# Designing an antibody Fv against a bacterial TIR domain

The target was a bacterial TIR domain-containing protein: MKVFISHSHTDTKLAKKVADTLRQAGFEVWDESQLLPGENWAKSIGNALEESDAMVVLLTPSSVHSSYVNNEVGYALGTRKYKGRLIPVIAAPSEQLDREDIPWIFNLEQFQMIHVPNLEQDEEGLKKIAQALKAVA

The starting Fv, with heavy (H:) and light (L:) chains each numbered sequentially: VH: EVQLVESGGGLVQPGGSLRLSCAASGFTISFYNMHWVRQAPGKGLEWVAEFERGGSGSYYADSVKGRFTISADTSKNTAYLQMNSLRAEDTAVYYCARFSVWLGGYDLLMIFDYWGQGTLVTVSS VL: DIQMTQSPSSLSASVGDRVTITCRASQSINLFLAWYQQKPGKAPKLLIYSASTLQSGVPSRFSGSRSGTDFTLTISSLQPEDFATYYCQQSESDEFTFGQGTKVEIK

In silico complex, binder last:
């Protein structure tokens, strides 16, 4: 199962920790922080979305307003192979995110929203993400 | 300007075949879910088929499964509906439609945002 | 698949009337419901998505609501351009489905 990590460019360090944890758990992972200068970024992101079978989205104050994150999540929501394989992760303290910043779709029972407000320092939170992906693999 | 133009409709006998085309302009079809929706004379709308973006899947209404095939040619920016073993109940105007899934923060949009003009298929002896 | 039962199949109304059209899903579709307007010889036009969200450019006299699996389209004060056929459409399941349509005719 190949996993696409959707995140704001300001959350690159956090996304790397998630990616490393998932790779250690045996998943193939694509993360936009791997894009290089001079690479065709739009093409690379498009290819990764087409090749991936699951998504982890890191919801932070910056990502909930990112058009790129919104477009990537919209891709997964509109693509049947991602059904049941989109894992929303609240990766910020609750006071930094209003309920109305989080897409209403993620309040539905079919989404397992993972709350990890200090994800960089939360080894159990990182493991929960890997466990959620294994449960839908 | 986004446009969808259907063609290939006409009169065909029961058991015959026909291929419909949907030429798209103003967007790249490989980034969108493309659909066919039909409407029999004096009747309502009936969803027929979906070609999922990136070629990840094709899906069909039970009424056409095994007889119809949806496809796309990205080099021509055109979607197709191959209709085989046609029956009288397949008589309809066939619309090509683009289905958009867009997340705008809190709100989720899942709609047919652009439609073609339709092409008439008549299945009659 | 999910059946959408739309009622009435037709109605006659005068300009200024309040019009209510209902659509019932055979099982839960959450908020994955859209309303379309279709005029003769034309493709459908989106009015409402996510059960109650008004599409940009659609007059505020149109509104949508949900109660469980029952969905309602309301036109608060019918205008001459609103005489058309209206369809609900669900996008929850693998096979999309439309209601049978409601024709709104001039009285």
């Amino acid at each position: 199962m190949k996993v696409f990590i959707s995140h704001s460019h300001t959350d690159t360090k956090l996304a790397k920790k998630v990616a490393d944890t998932l790779r250690q758990a045996g998943f193939e992972v694509w993360d936009e922080s791997q894009l290089l200068p001079g690479e065709n970024w739009a093409k690379s992101i498009g290819n990764a979305l087409e090749e991936s079978d699951a998504m982890v989205v890191l919801l932070t104050p910056s990502s909930v307003h990112s058009s790129y994150v919104n477009n990537e999540v919209g891709y997964a929501l509109g693509t049947r192979k991602y059904k049941g394989r989109l894992i929303p992760v609240i990766a910020a303290p609750s006071e930094q995110l209003d309920r109305e910043d989080i897409p209403w779709i993620f309040n539905l029972e079919q989404f397992q929203m993972i709350h990890v407000p200090n994800l960089e320092q939360d080894e159990e939170g990182l493991k929960k993400i890997a466990q959620a992906l294994k449960a839908v693999a | 300007e986004v446009q969808l133009v259907e063609s290939g409709g006409g009169l065909v006998q029961p058991g015959g075949s026909l291929r419909l085309s949907c030429a798209a302009s103003g967007f790249t079809i490989s980034f969108y879910n493309m659909h066919w929706v039909r409407q029999a004379p004096g009747k309502g709308l009936e969803w027929v088929a979906e070609f999922e973006r990136g070629g990840s899947g094709s899906y069909y209404a039970d009424s056409v499964k095994g007889r119809f095939t949806i496809s796309a040619d990205t080099s021509k920016n055109t979607a197709y509906l191959q209709m085989n073993s046609l029956r009288a109940e397949d008589t309809a105007v066939y619309y090509c439609a683009r289905f958009s899934v867009w997340l705008g923060g809190y709100d989720l949009l899942m709609i047919f945002d652009y439609w073609g003009q339709g092409t008439l298929v008549t299945v009659s002896s | 698949d999910i059946q959408m039962t739309q009622s009435p199949s037709s109605l006659s109304a005068s300009v200024g009337d309040r019009v209510t059209i209902t659509c019932r899903a055979s099982q839960s579709i959450n908020l994955f419901l859209a309303w379309y307007q279709q005029k003769p010889g034309k493709a459908p036009k989106l009015l409402i998505y996510s059960a109650s969200t008004l599409q940009s450019g659609v007059p505020s006299r149109f509104s949508g609501s949900r109660s469980g699996t029952d969905f309602t389209l309301t036109i608060s004060s019918l205008q001459p351009e609103d005489f058309a056929t209206y369809y609900c459409q669900q996008s929850e399941s693998d096979e999309f489905t439309f209601g049978q349509g409601t024709k709104v005719e001039i009285k």

All structures and binding outcomes here are computed predictions, with no affinity measurements behind them.

## Candidate 1

H:S56H/H:W102N/H:G104L was modeled first and appeared to enhance binding over the starting Fv. In CDR-H2, H:S56 had only grazed the target's T79 (target residues carry no prefix). The longer, polar histidine packed against E50, T79 and K81 and hydrogen-bonded to Y75.

Neither new CDR-H3 residue made steady contact, although neighboring H:Y106 gained packing on P103. The histidine was the likeliest contributor, but it was not tested alone. All three mutations were kept, making this the reference, or best design so far.

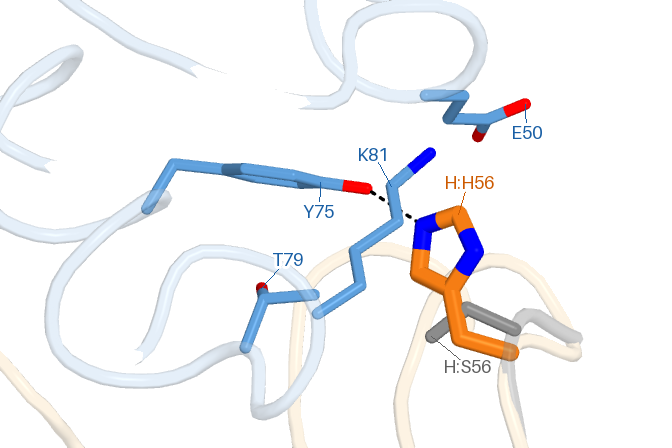
H:S56H near target E50, Y75, T79 and K81, with the old side chain gray, the new one orange and the target's residues blue. In every panel, a dashed line is a polar contact in that particular model; the text counts only contacts that most of the models share.

## Candidate 2

H:E50Q/H:G54L/H:Y106N/L:E92S made the Fv much less sticky in the prediction. Neutralizing H:E50 reduced its salt bridge with R80 to a hydrogen bond. H:N106 kept the backbone hydrogen bond to W104 and added one to the E100 backbone, but lacked the tyrosine's packing on P103 and W104.

H:L54 gained packing on the target's E50 and Y75, while H:H56 lost K81 and L:S92 stayed marginal. Losing the charge pair with R80 plausibly outweighed the gains. The reference stood.

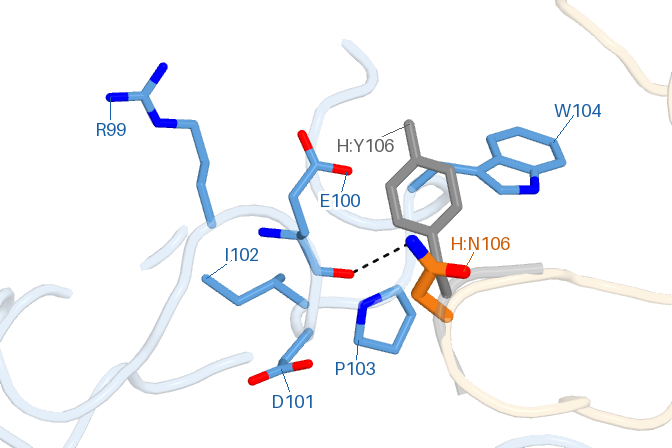
H:Y106N beside the target stretch from R99 to W104.

## Candidate 3

H:E52L/H:Y106K was predicted to destabilize the complex severely. H:E52 had packed on T79 and R80 and hydrogen-bonded to the R80 backbone; leucine retained only the R80 packing. H:E50 also lost its salt bridge and L:D94 its backbone hydrogen bond to R80, though H:Y59 gained a hydrogen bond there.

H:K106 kept only the backbone link to W104. Either mutation could have contributed, but the spreading disruption suggested that a hydrophobic residue suited the polar network around R80 poorly. Neither was kept.

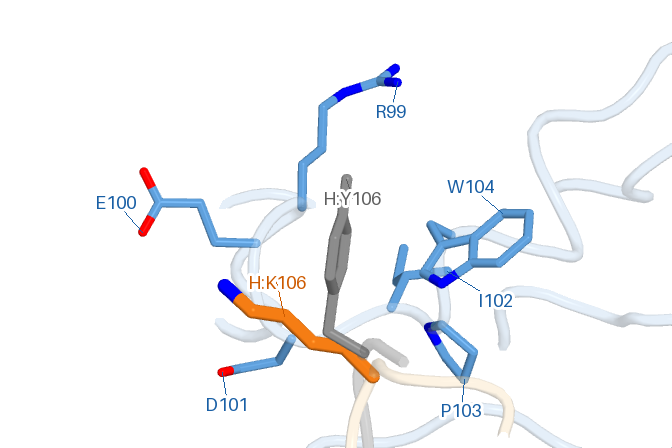
H:Y106K with target R99, E100, D101, I102, P103 and W104.

## Candidate 4

With H:Y59D/H:L108Y, the Fv fell far below the reference in predicted binding. It could not be placed reliably on the target, so only the old contacts offered clues. H:Y59 had packed against R80, which a short aspartate would struggle to do despite its complementary charge. H:L108 had sat against L77, W104 and I105, a hydrophobic patch that a tyrosine may have crowded. Both mutations were dropped.

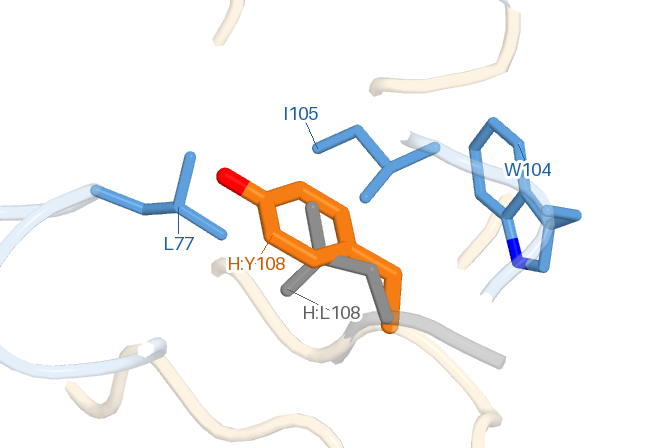
H:L108Y at target L77, W104 and I105.

## Candidate 5

Computed binding for H:G54Y/H:G105W/H:Y106W was about unchanged. H:Y54 packed on the target's E50 and Y75, and H:W105 reached H65, S66 and S67, where the glycines had offered little. H:W106 spread over V64, V69, N70, V73, P103 and F106.

However, position 106 gave up its backbone bond to W104, H:N33 and H:R53 lost hydrogen bonds to the G78 and G74 backbones, and H:H56 lost K81. The extra aromatic surface apparently just offset these losses, and the reference stayed.

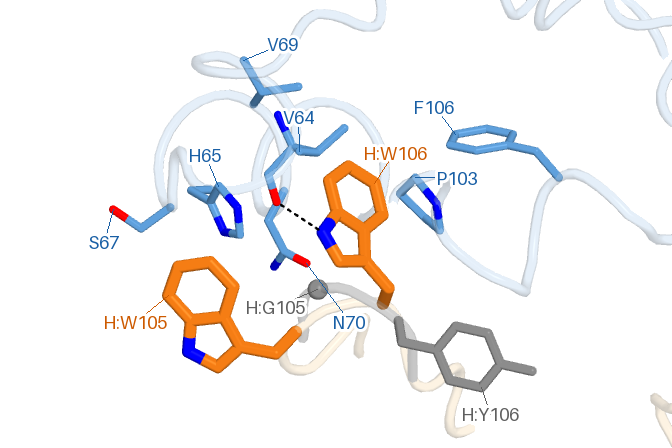
H:Y106W and H:G105W among target V64, H65, S67, V69, N70, P103 and F106.

## Candidate 6

H:Y59E/H:L103R/H:Y106L/H:D107E appeared to impair binding heavily in the model, which found no trustworthy arrangement for the complex. H:L103 had rested on N70, V73 and P103, a largely nonpolar spot where an arginine's charge would probably be costly. The mutations also removed the rings that had packed on R80 and on E100, P103 and W104, and lengthened H:D107 beside W104. The blame could not be assigned, and all were discarded.

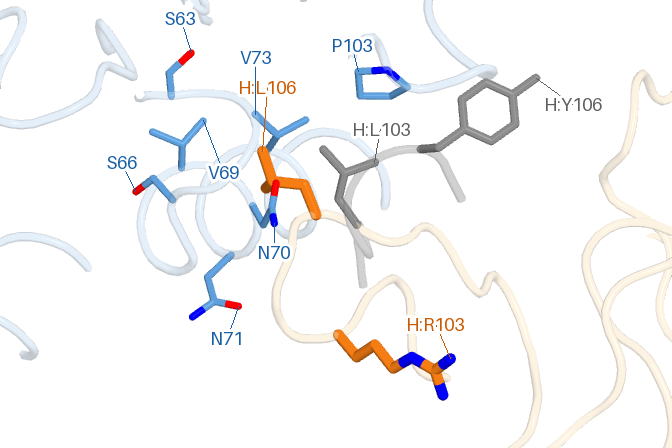
H:Y106L and H:L103R laid onto the earlier design's pose, near target S63, S66, V69, N70, N71, V73 and P103.

## Candidate 7

H:G105P/H:Y106K/H:L108I/L:L31K made the Fv stickier in the prediction. H:P105 packed on H65 and, replacing a flexible glycine, may have stiffened CDR-H3. H:K106 kept the backbone bond to W104 but traded the tyrosine's packing for contact with D101, a sensible neighbor for a positive charge. H:I108 held W104 and I105 while releasing L77, and L:K31 packed on W104 as the leucine had.

Elsewhere, H:E52 gained a salt bridge with R80, H:L103 reached F106, and H:D107 packed on W104. H:Y106K had also been in candidate 3, so that loss may have owed more to H:E52L, or the lysine may have needed its new neighbors. This became the reference.

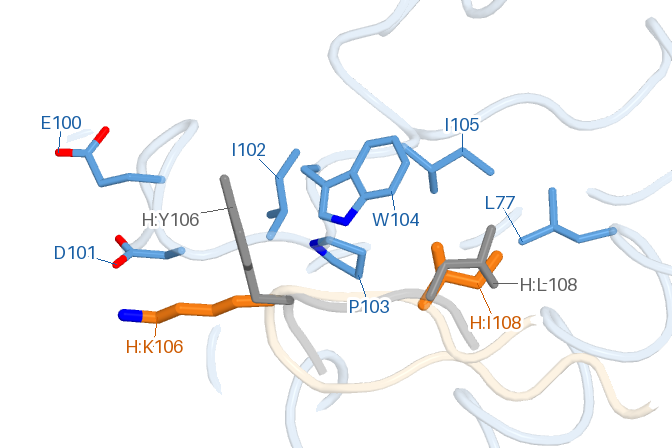
H:Y106K and H:L108I with target L77 and the stretch from E100 to I105.

## Candidate 8

H:L104G/H:P105G/L:K31L, which restored three starting residues, was predicted to destabilize the complex. Without the proline, packing on H65 disappeared. H:L103 lost F106 and L:S50 lost W104, although H:N102 gained a hydrogen bond to N71.

Position 104 had contributed little direct contact, and L:L31 still touched W104. The likeliest reading was that two adjacent glycines loosened CDR-H3. The reversions were not adopted.

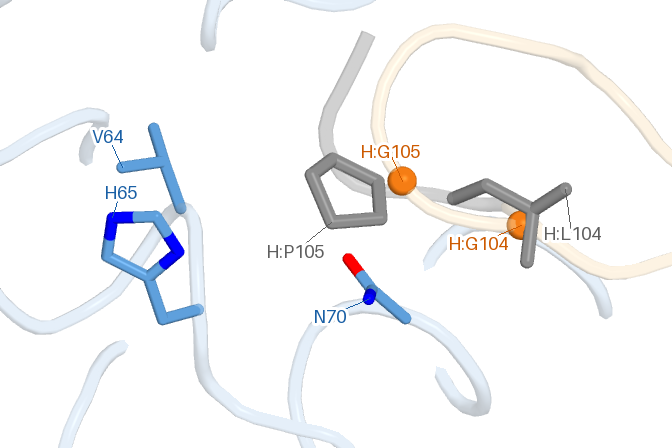
H:P105G and H:L104G near target V64, H65 and N70.

## Candidate 9

With H:V101M/L:S50T, the Fv underperformed the reference in predicted binding. H:V101 in CDR-H3 had fitted against G74, L77 and G78, where the glycines let a compact side chain approach the helix closely. The longer methionine kept L77 and G78 but lost G74, suggesting a poorer fit. L:T50 packed on W104 just as the serine had, and H:N102 gained contact with N71. The reference was retained.

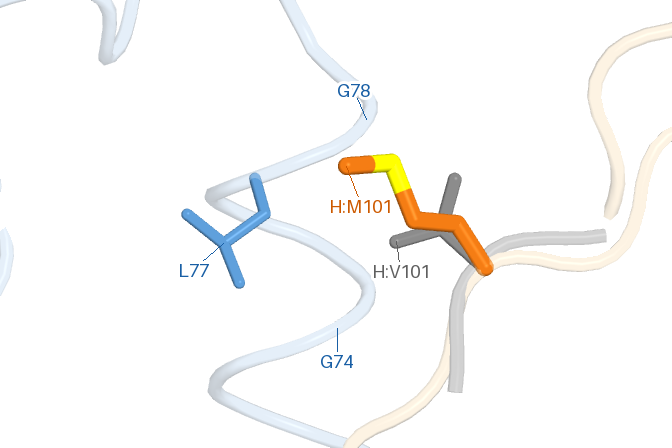
H:V101M against target G74, L77 and G78.

## Candidate 10

Weaker binding was computed for H:M34I/H:L104Q/H:P105K. Positions 34 and 104 made little or no contact before or after. H:K105 lost the proline's packing on H65 and merely brushed V64, N70 and P103.

H:K106 gained a hydrogen bond to the E100 backbone, but H:L103 lost F106, and both H:D107 and L:S50 lost packing on W104. The resemblance to candidate 8 suggested that H:P105, perhaps with H:L104, helped position the loop. Nothing was carried forward.

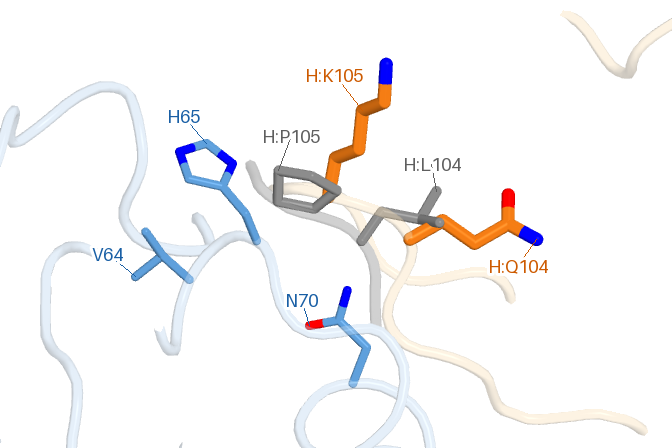
H:P105K and H:L104Q beside target V64, H65 and N70.

## Candidate 11

When H:V101T/H:D107S/L:K31L was modeled, it appeared to impair binding greatly. Threonine is valine's size but polar; it hydrogen-bonded to the G74 backbone and kept G78, yet lost the hydrophobic contact with L77. H:D107 had both packed on and hydrogen-bonded to W104, whereas serine hardly reached it. L:L31 still packed there.

The H:E52 salt bridge and the contacts with H65 and D101 also vanished, hinting at a wider shift in fit. The reference was unchanged.

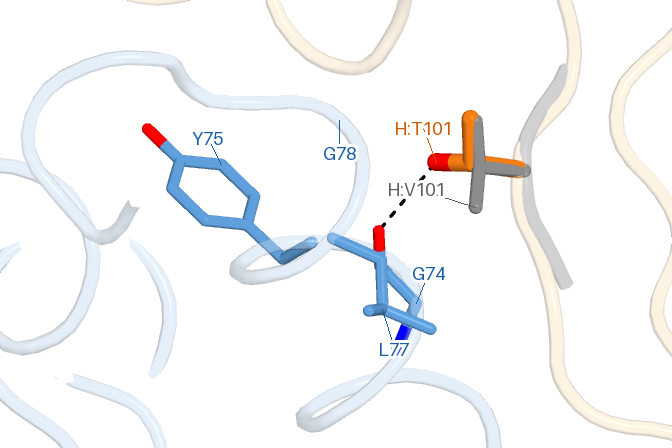
H:V101T with target G74, Y75, L77 and G78.

## Candidate 12

H:Y59L/H:N102F/H:L103F/H:I108V left the Fv far less sticky in the prediction. Much of the direct contact survived: H:L59 packed on R80, H:V108 on W104 and I105, and H:F103 on the leucine's former partners except L77. H:F102 found no steady partner.

Their neighbors changed more, as H:P105 lost H65, H:K106 lost its backbone bond to W104, and H:D107 lost its packing there. The altered side-chain sizes may have displaced CDR-H3. The set was rejected.

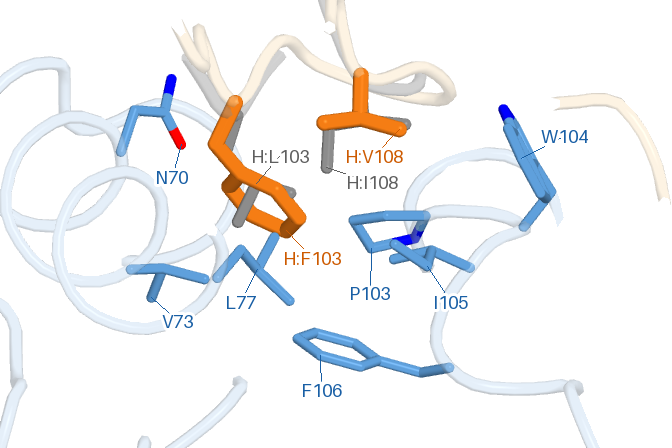
H:L103F and H:I108V among target N70, V73, L77 and P103 to F106.

## Candidate 13

H:D107L/H:I108F/L:K31V was predicted to destabilize the complex drastically, and no dependable binding pose emerged. All three original residues had touched W104. Leucine could not reproduce the aspartate's side-chain hydrogen bonding, and phenylalanine put a ring at position 108, as in candidate 4. Disturbing several sides of W104 at once was a plausible cause. The reference held.

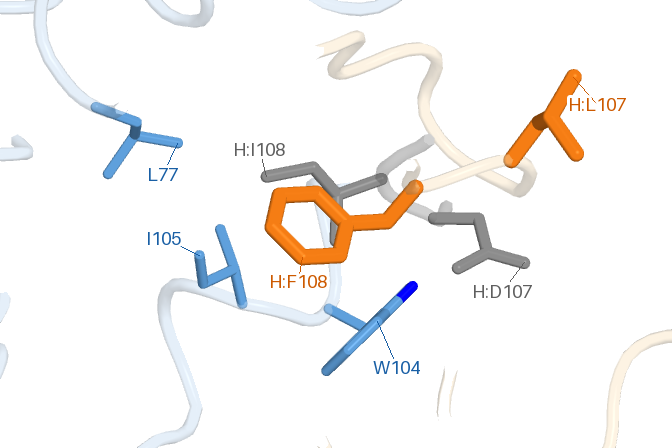
H:I108F and H:D107L near target L77, W104 and I105.

## Candidate 14

With H:I111A/L:E95P, the Fv outperformed the reference in predicted binding. Neither position, in CDR-H3 and CDR-L3 respectively, touched the target steadily before or after. H:H56 regained its hydrogen bond to Y75, while H:R53 lost one to T79 and L:D94 lost its packing and backbone bond with R80.

These contacts did not explain the gain; an indirect effect on loop shape was possible. Both mutations entered the new reference.

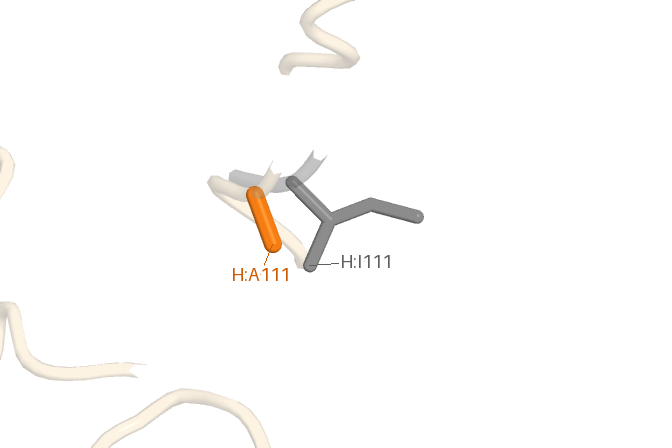
H:I111A, with no target residue close enough to be drawn.

## Candidate 15

Computed binding for H:L104V/L:F32Y was weaker. L:Y32 in CDR-L1 kept the phenylalanine's packing on W104, I105 and the target's L108, and H:V104 remained peripheral. Nearby, L:N30 lost L108 and L:S50 lost W104, while H:K106 shifted from D101 to E100. The added hydroxyl may have nudged the light chain away from this hydrophobic patch, though the contacts left the cause uncertain. Neither mutation was kept.

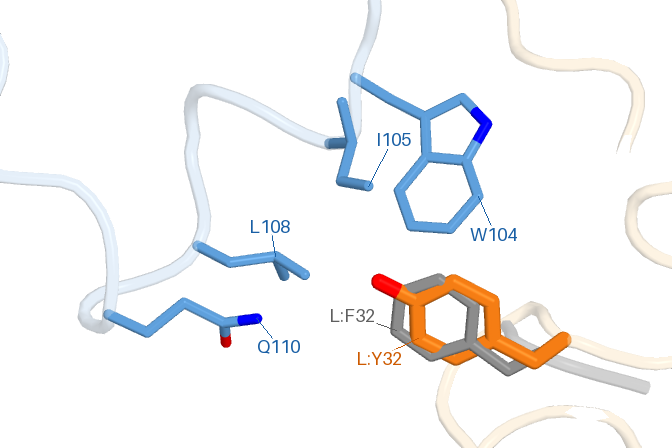
L:F32Y beside target W104, I105, L108 and Q110.

## Candidate 16

H:D107F/H:I108F appeared to impair binding sharply in the model. H:F108 kept W104 and I105 and added L77, so a ring could be accommodated. However, H:F107 made no steady contact, forfeiting the aspartate's hold on W104. H:K106 also lost its backbone bond to W104, and L:N30 lost the target's L108. New hydrogen bonds from H:N102 and H:L104 to N70 apparently did not compensate, and the reference stood.

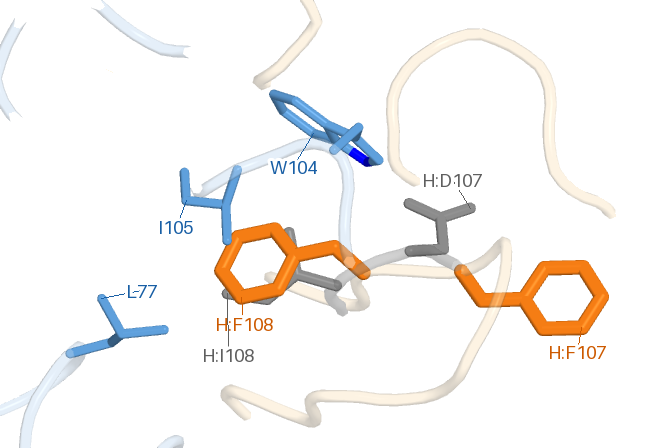
H:I108F and H:D107F with target L77, W104 and I105.

## Candidate 17

H:D107P/H:I108L/L:K31L made the Fv much less sticky in the prediction. All three new residues packed on W104, and H:L108 kept I105, but H:P107 lacked the aspartate's hydrogen bond. H:V101 lost G78 and H:L103 lost N70 and F106, while H:N102 and H:L104 picked up N70.

Leucine had served at positions 108 and 31 in earlier references, which made the proline the main suspect. These mutations were dropped.

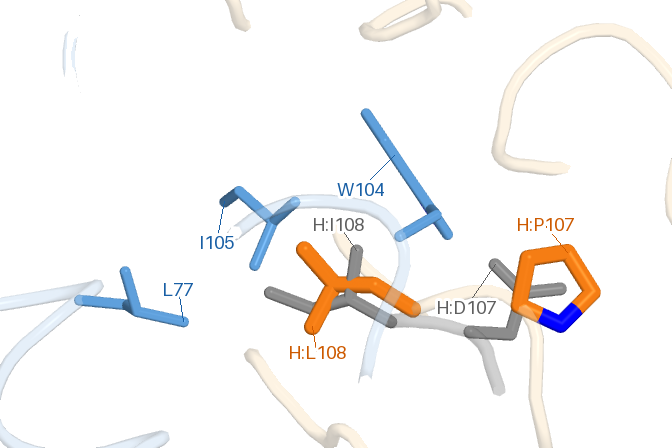
H:I108L and H:D107P at target L77, W104 and I105.

## The overall best design

Candidate 14 was the best, with a confidently modeled interface and far better predicted binding than the start. It carried H:S56H/H:W102N/H:G104L, H:G105P/H:Y106K/H:L108I/L:L31K and H:I111A/L:E95P.

Its sequence was: VH: EVQLVESGGGLVQPGGSLRLSCAASGFTISFYNMHWVRQAPGKGLEWVAEFERGGHGSYYADSVKGRFTISADTSKNTAYLQMNSLRAEDTAVYYCARFSVNLLPKDILMAFDYWGQGTLVTVSS VL: DIQMTQSPSSLSASVGDRVTITCRASQSINKFLAWYQQKPGKAPKLLIYSASTLQSGVPSRFSGSRSGTDFTLTISSLQPEDFATYYCQQSESDPFTFGQGTKVEIK

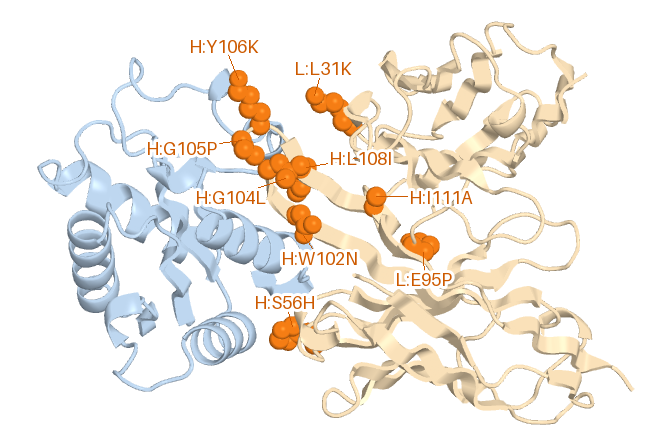
The final complex, with the target pale blue, the Fv pale orange and side chains that differ from the start as orange spheres.

## What this target wants from a binder

Every candidate combined mutations, so these preferences are inferences. Around R80, the predictions favored acids at H:E50, H:E52 and L:D94, with the H:Y59 ring packing alongside. Next to them, they favored histidine at H:56, reaching Y75, T79 and K81.

Around W104, they favored hydrogen bonds from H:D107 and the H:K106 backbone, with packing from H:I108, L:K31, L:F32 and L:S50. Between these regions, they favored modest aliphatic side chains: H:V101 against G74, L77 and G78, and H:L103 against V73, P103 and F106. Proline at H:105, against H65, belonged to the best loop.

The predictions argued against removing the acids near R80, replacing H:Y59, H:V101 or H:L103, and putting rings at H:108. Most consistently, every candidate that replaced H:D107 was predicted to bind far worse. Extra aromatic packing brought no predicted gain when it came at the cost of existing hydrogen bonds.